Our target is a peptidyl-prolyl cis-trans isomerase from Bifidobacterium, possibly just one domain of it.

Target sequence: MSVTEAVNFVAADREEAAARFAEVVRYNIRRYMRLTGKLQKDLAKAMGVTRPAVTQMLNGTTKIKLEQLYLAARELGVTVNDLIDDTYYRQDEDFVARMQENEKTVAGNSKPRFFVGLLSETEFVAGHGFEPWTSGL

Starting nanobody, numbered sequentially along the chain: QVQLQESGGGLVQAGGSLRLSCAASGITLSTNHLAWYRQTPGKQRERIAIIFKNGNIEYVDSVKGRFTISRDDAKNTMYLQMNSLIPEDTAVYYCNLLDPGVPGGQSFWGRGTQVTVSS

Predicted starting complex, target first:
């Protein structure tokens, strides 16, 4: 391995780790929004930004500043530690991996009818008790 | 298992007060989001008050200044003090606990208690 290849490998590893961290944060923000019934407009007000800016943050198009992360946590009724905790993200990731393994076993042409993390929160909200009356409207 | 039991409902004259209680077993209230909802026949349940996990409290506009949500961690019980009641407050009131410790999150609901405000 050349020195140039070793430097590029280290840079790519840092970028991958940072991207995963950012994805965990966005996942948790979406999760706590669903659990609490908070909308993007509520986060926009709390962060002092526009609603489209929140959409871009949650899509990963723009970065979330440290101060914005704190304000989002406060609006969602949780802490910054709750937003960076990857416990629920990892559980969703493991379930998606098991669904993909099942697809391979069932001739590889079956697809999940739904995204597990989103489905769990959606079905819970839509059918049971997350205020089905305030979400999905 | 997790059980939530509301009490304190009943018939009250307009301008009166009631205090609702929600006793929990099988789960600790202090580490969760806690809410009161109400429902009138033919309408969707409405969240009217919430204590977030971080301790922040919010109310819908229609009850602000009249209702107070609180909890007593030693008794593992949540309360809703309802003052200056009006006939529009007539509903079944439900306590709700949102436990983020289950994958996908989960709400637990009480059976509800009727509040009737007569004019």
């Amino acid at each position: 391995m050349s020195v140039t290849e070793a430097v590029n490998f280290v840079a790519a590893d840092r970028e991958e780790a940072a991207a995963r961290f950012a994805e965990v944060v966005r996942y948790n923000i979406r999760r706590y929004m669903r659990l609490t019934g908070k909308l993007q407009k509520d986060l926009a007000k709390a962060m002092g930004v526009t609603r489209p800016a929140v959409t871009q943050m949650l899509n990963g198009t723009t970065k979330i500043k440290l101060e914005q992360l704190y304000l989002a946590a406060r609006e969602l009724g949780v802490t910054v530690n709750d937003l960076i905790d990857d416990t629920y993200y990892r559980q969703d990731e493991d379930f998606v991996a098991r669904m993909q393994e099942n697809e391979k076993t069932v001739a590889g042409n079956s697809k999940p009818r739904f995204f597990v993390g989103l489905l769990s929160e959606t079905e819970f909200v839509a059918g049971h008790g997350f205020e089905p009356w305030t979400s999905g409207l | 298992q997790v059980q939530l039991q509301e009490s304190g409902g009943g018939l009250v004259q307009a301008g009166g007060s009631l205090r609702l209680s929600c006793a929990a077993s099988g789960i600790t209230l202090s580490t969760n989001h806690l809410a009161w909802y109400r429902q009138t026949p033919g309408k969707q349940r409405e969240r009217i008050a919430i204590i977030f996990k971080n301790g922040n409290i919010e109310y819908v506009d229609s009850v602000k200044g009249r209702f107070t949500i609180s909890r007593d961690d030693a008794k593992n019980t949540m309360y809703l003090q309802m003052n200056s009641l009006i006939p529009e407050d007539t509903a079944v009131y439900y306590c709700n606990l949102l436990d983020p410790g289950v994958p996908g999150g989960q709400s637990f609901w009480g059976r509800g208690t009727q509040v009737t405000v007569s004019s």

Every structure and effect we discuss comes from computational prediction, and none is measured.

## Variant 1: S107F

We begin with S107F, and predicted binding is essentially unchanged. In the starting design, the binder's S107, in CDR3, hydrogen bonds to the backbone of target G129. Phenylalanine has no hydroxyl to offer, but the variant's placement is too uncertain to say what it does instead. The starting design remains the running best.

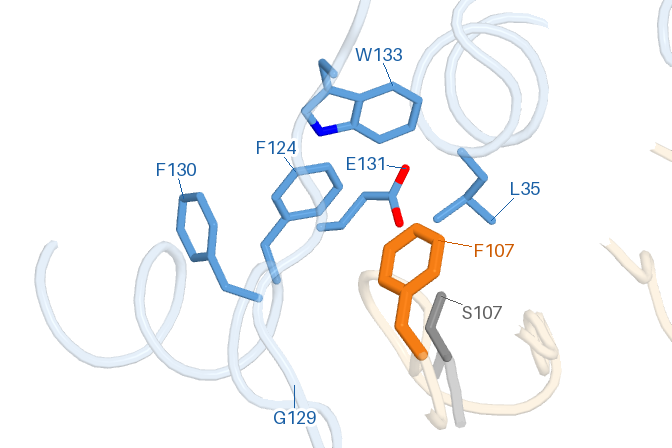
S107F near target G129 and F130, with the old side chain gray, the new one orange and target residues blue. Here and below, any dashes link polar atoms that lie close in one sampled model; the text follows the consensus of the predictions, so the two can differ.

## Variant 2: N56R+P100K+G104T+S107P

N56R+P100K+G104T+S107P is a poorer predicted binder than the running best. The original N56, in CDR2, hydrogen bonds to the backbone of target R74, and the backbone of P100, in CDR3, bonds to target R31 and Y88. Adding positive charge near those arginines could be unfavorable, but without a reliable pose we cannot single out a substitution.

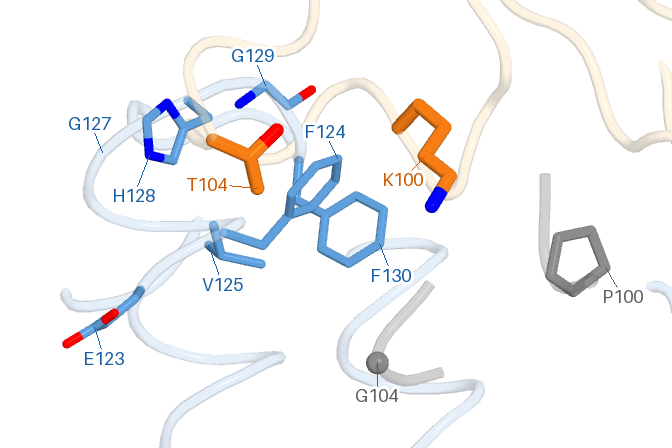
P100K and G104T laid onto the earlier pose, with target F124, G129 and F130.

## Variant 3: F52L+N54K+P103Q+S107Y

F52L+N54K+P103Q+S107Y underperforms in silico. In the running best, CDR2 rests F52 against target T36, K38, L76 and G77, while N54 makes a backbone hydrogen bond with G77. In CDR3, P103 lies against target Q91. Both loops change together, and the uncertain model leaves the cause open.

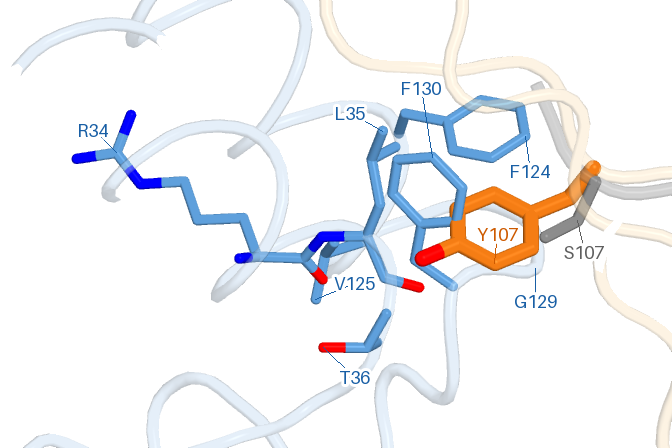
S107Y laid onto the earlier pose, with target L35, G129 and F130.

## Variant 4: N54T

With N54T, predicted binding stays about level. The pose shifts, yet threonine, like asparagine, sits against target G77 and V78 and hydrogen bonds to the G77 backbone. Another small polar residue apparently serves here, but the running best keeps N54.

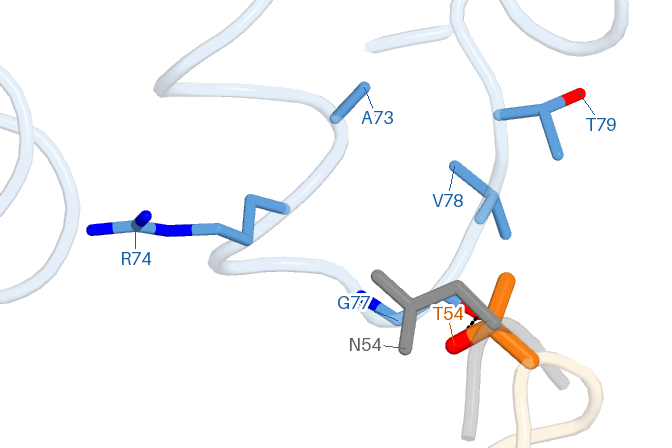
N54T beside target G77 and V78.

## Variant 5: L98F+P100W

L98F+P100W is expected to reduce affinity. Before the change, the binder's L98 nestles against target L35 and F130, and the P100 backbone bonds to target R31 and Y88. Larger aromatic side chains might crowd this part of CDR3, though the variant has no dependable pose to confirm it.

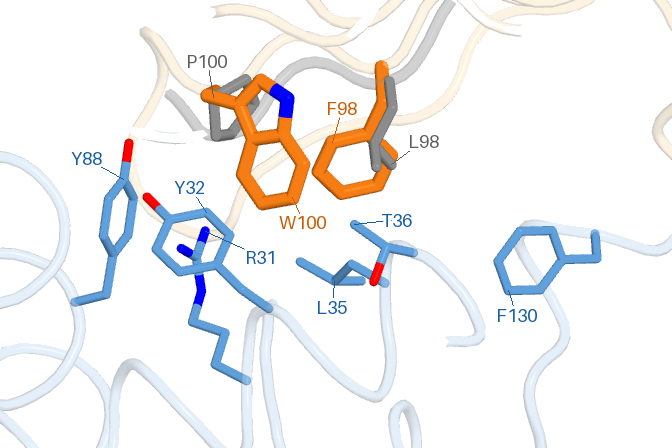
L98F and P100W with target R31, L35, Y88 and F130.

## Variant 6: F52L+V102A

For F52L+V102A, predicted binding is reduced. The binder's F52 covers the surface around target T36 and G77, whereas V102 only grazes target R31 and Y88. That makes losing the ring the likelier cause, but the substitutions come together and their new contacts are unresolved.

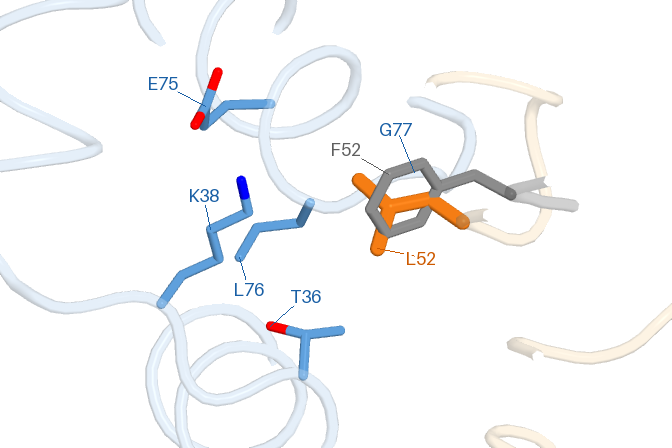
F52L near target T36, K38, L76 and G77.

## Variant 7: P100L

P100L improves predicted binding and becomes the running best. Leucine preserves the backbone hydrogen bonds to target R31 and Y88. As the pose shifts, the binder's P103 gains contact with Y88, while F52 loses target L76. Releasing proline's constraint on the backbone may let CDR3 settle more comfortably against the target.

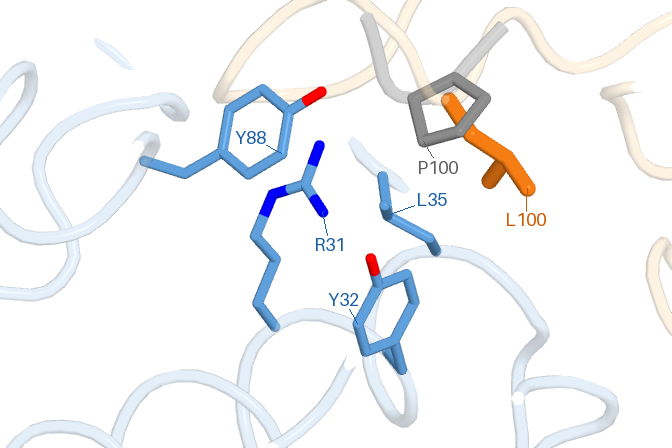
P100L with target R31, Y32, L35 and Y88.

## Variant 8: F52Y+P103R

F52Y+P103R outperforms the running best in silico, and we carry both forward. Y52 stays against target T36 and G77 but gives up K38. R103 keeps proline's backbone bond to target R31 and its contact with Y88, and trades Q91 for a salt bridge with the acidic D92. In the shifted pose, binder G101 gains a backbone bond to Y88, while framework R47 loses its bond to T36. The salt bridge is an appealing explanation, but this pair cannot establish it.

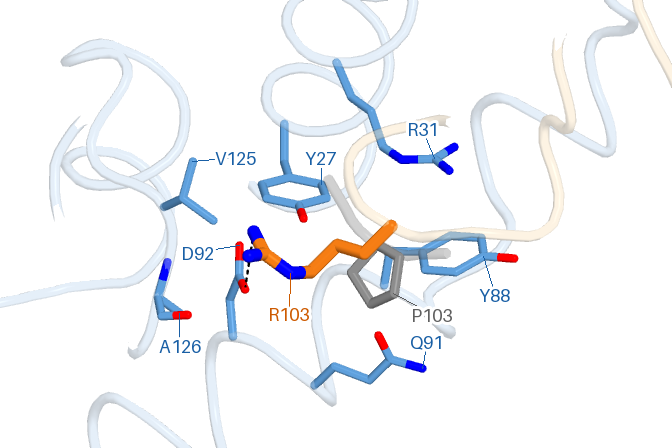
P103R with target R31, Y88, Q91 and D92.

## Variant 9: K53N+L98R+G101I+V102N

K53N+L98R+G101I+V102N is a far poorer predicted binder. Asparagine cannot reproduce the salt bridge from K53 to target D82, and arginine puts a charge where L98 meets the hydrophobic target residues L35 and W133. G101 and V102 also supply backbone bonds, to target Y88 and R31 respectively. Any of these changes could matter, and the variant cannot be placed reliably.

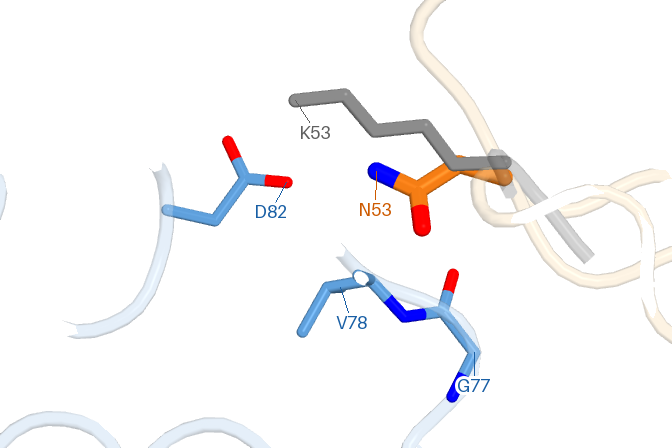
K53N laid onto the earlier pose, with target G77, V78 and D82.

## Variant 10: H33F

H33F, in CDR1, is expected to enhance affinity and joins the running best. Histidine contacts target G77, whereas phenylalanine lies against T36 and V78. A nonpolar ring plausibly suits their methyl groups better, enough to outweigh the lost bond between binder N54 and the backbone of target R74.

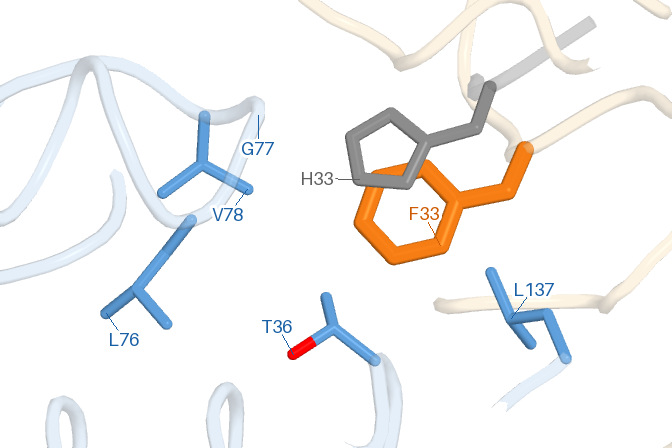
H33F with target T36, G77 and V78.

## Variant 11: L100F

With L100F, predicted binding is sharply reduced. The ring finds target Y32 and L35, and the backbone still bonds to Y88, but the pose shifts and this residue's backbone bond to R31 disappears. Proline and leucine both make that bond, so the extra bulk may pull the loop out of position.

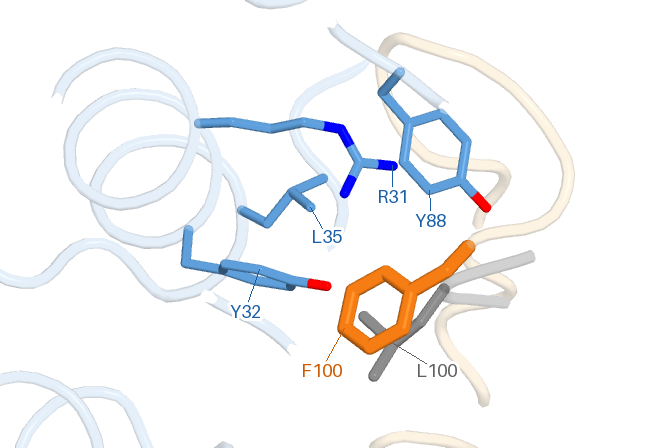
L100F with target R31, Y32, L35 and Y88.

## Variant 12: I50L+N54P

I50L+N54P underperforms badly in silico. The binder's I50 has no consistent target contact, while N54 bonds to the backbones of target G77 and V78. Proline lacks a backbone NH and could distort this CDR2 turn. That remains an inference, since the pose is uncertain and I50L is never tested alone.

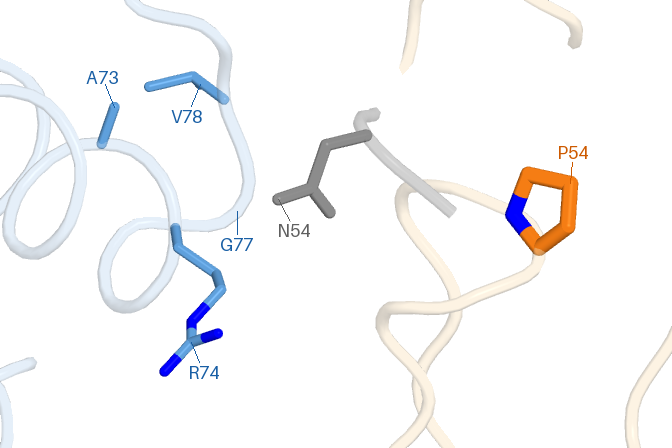
N54P laid onto the earlier pose, with target R74, G77 and V78.

## Variant 13: K53Y

K53Y is expected to reduce affinity greatly. The backbone bond to target G77 survives, and binder F33 even gains contact with G77, but the salt bridge to target D82 is gone. Because this is a single substitution, we have good reason to think position 53 needs its positive charge.

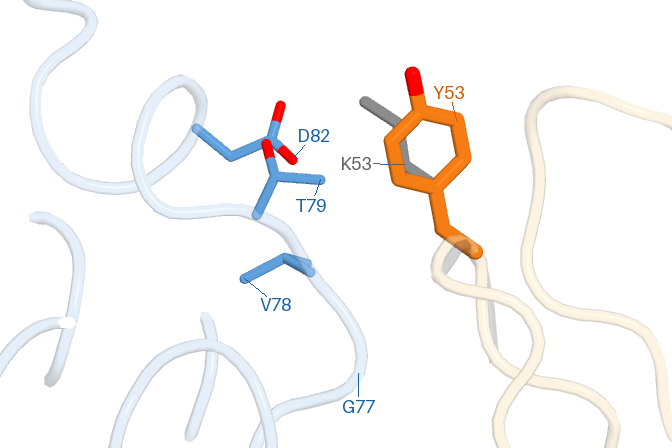
K53Y with target G77, V78 and D82.

## Variant 14: R103P

The reversion R103P leaves predicted binding much the same. Proline retains the backbone bond to target R31 and the contact with Y88, and returns to Q91 as the pose shifts. The salt bridge to target D92 is lost, as is binder G101's bond to Y88. So that bridge looks dispensable here, and we should hesitate to credit it for the gain with F52Y+P103R. The running best keeps R103.

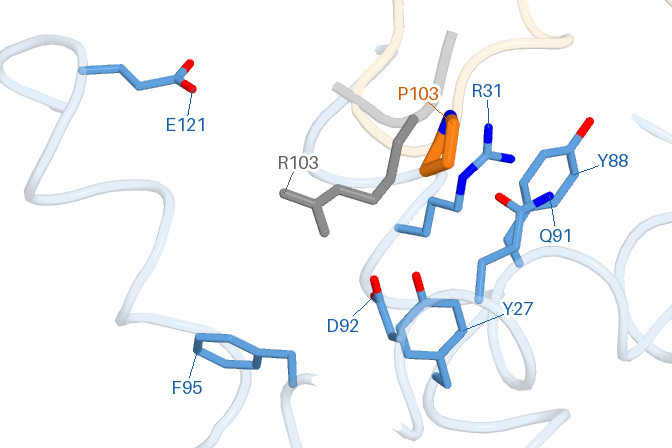
R103P with target R31, Y88, Q91 and D92.

## Variant 15: L29I+G101S+G104D+S107F

L29I+G101S+G104D+S107F is a better predicted binder and becomes the running best. Position 29, in CDR1, still makes no lasting contact, and S101 preserves the backbone bond to target Y88. D104 and F107 both lie against target F130, where glycine made only glancing contact and serine had no regular partner. The pose shifts, binder F33 adds target G77, and N54 recovers its bond to target R74. Covering the F130 ring may explain the gain, but S107F alone was neutral in the starting design, so the credit belongs to the group.

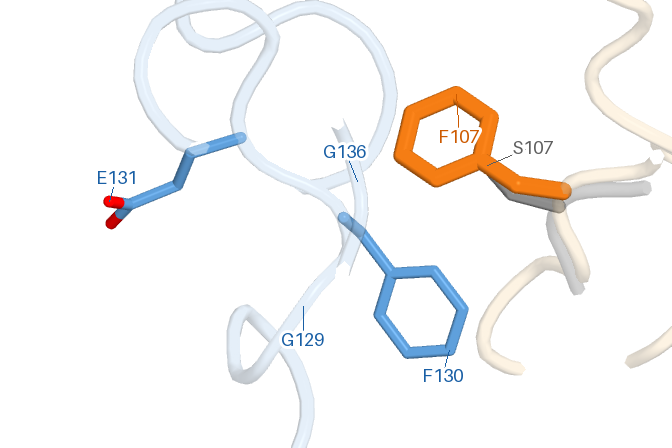
S107F with target G129, F130 and E131.

## Variant 16: Q106R

Q106R has no clear effect on predicted binding. Although the pose shifts, neither side chain at this CDR3 position engages the target consistently, so the added charge appears to have no partner. We keep Q106.

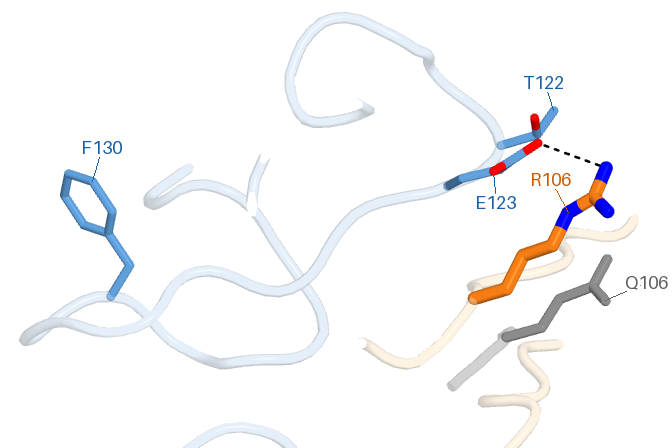
Q106R with target T122, E123 and F130.

## Variant 17: L100A+R103K+D104K+G105D

For L100A+R103K+D104K+G105D, predicted binding is greatly reduced. D105 gains a salt bridge to target R31 and a hydrogen bond to Y88, but positions 100 and 103 lose their backbone bonds to R31. K103 moves from target D92 to Q91, and K104 leaves target F130. In the shifted pose, binder N54 and N56 also let go of target R74. The new contacts apparently cannot repay these losses, which we cannot assign to any one substitution.

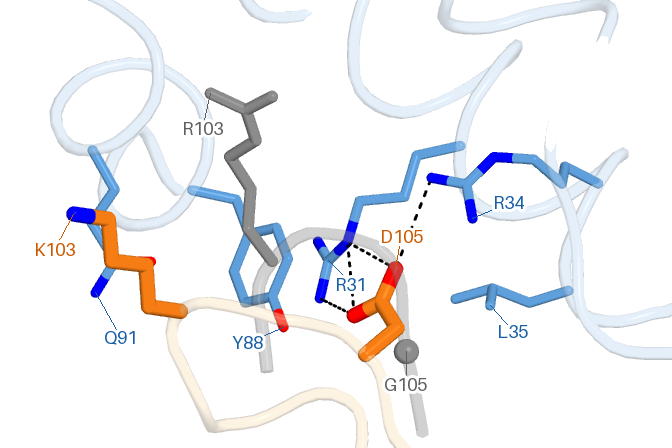
R103K and G105D with target R31, L35, Y88 and Q91, the old binder laid onto the new pose.

## What this target wants

The best design overall is variant 15, carrying L29I+H33F+F52Y+P100L+G101S+P103R+G104D+S107F. It is a far better predicted binder than the starting design, and its interface is modelled with confidence.

Final sequence: QVQLQESGGGLVQAGGSLRLSCAASGITISTNFLAWYRQTPGKQRERIAIIYKNGNIEYVDSVKGRFTISRDDAKNTMYLQMNSLIPEDTAVYYCNLLDLSVRDGQFFWGRGTQVTVSS

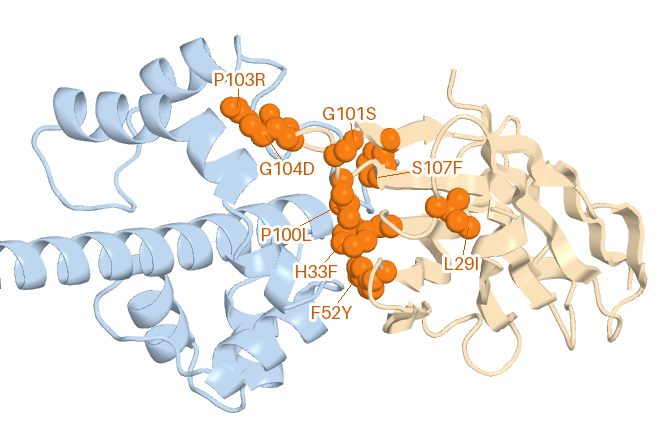
The final complex, with the target pale blue, the binder pale orange and side chains that differ from the start as orange spheres.

Around target G77, the predictions favor a nonpolar ring at binder position 33, an aromatic residue at 52, lysine at 53 to pair with target D82, and a small polar residue at 54. Binder N56 and E58 extend this patch to target R74 and K38, and framework Y37 and R47 meet target P132, though none of these is tested alone.

In CDR3, they favor a loop whose backbone, from 100 to 103, can hydrogen bond to target R31 and Y88. Leucine is the preferred residue tried at 100, while 103 accepts arginine or proline. L98 covers target L35, and D104 and F107, which arrive as part of a group, cover target F130.

The predictions argue most clearly against replacing K53 with tyrosine or putting phenylalanine at 100, and more tentatively against proline at 54, leucine at 52, and bulk or charge at 98. Above all, they favor keeping the backbone hydrogen bonds in place, since new side-chain contacts do not appear to make up for losing them.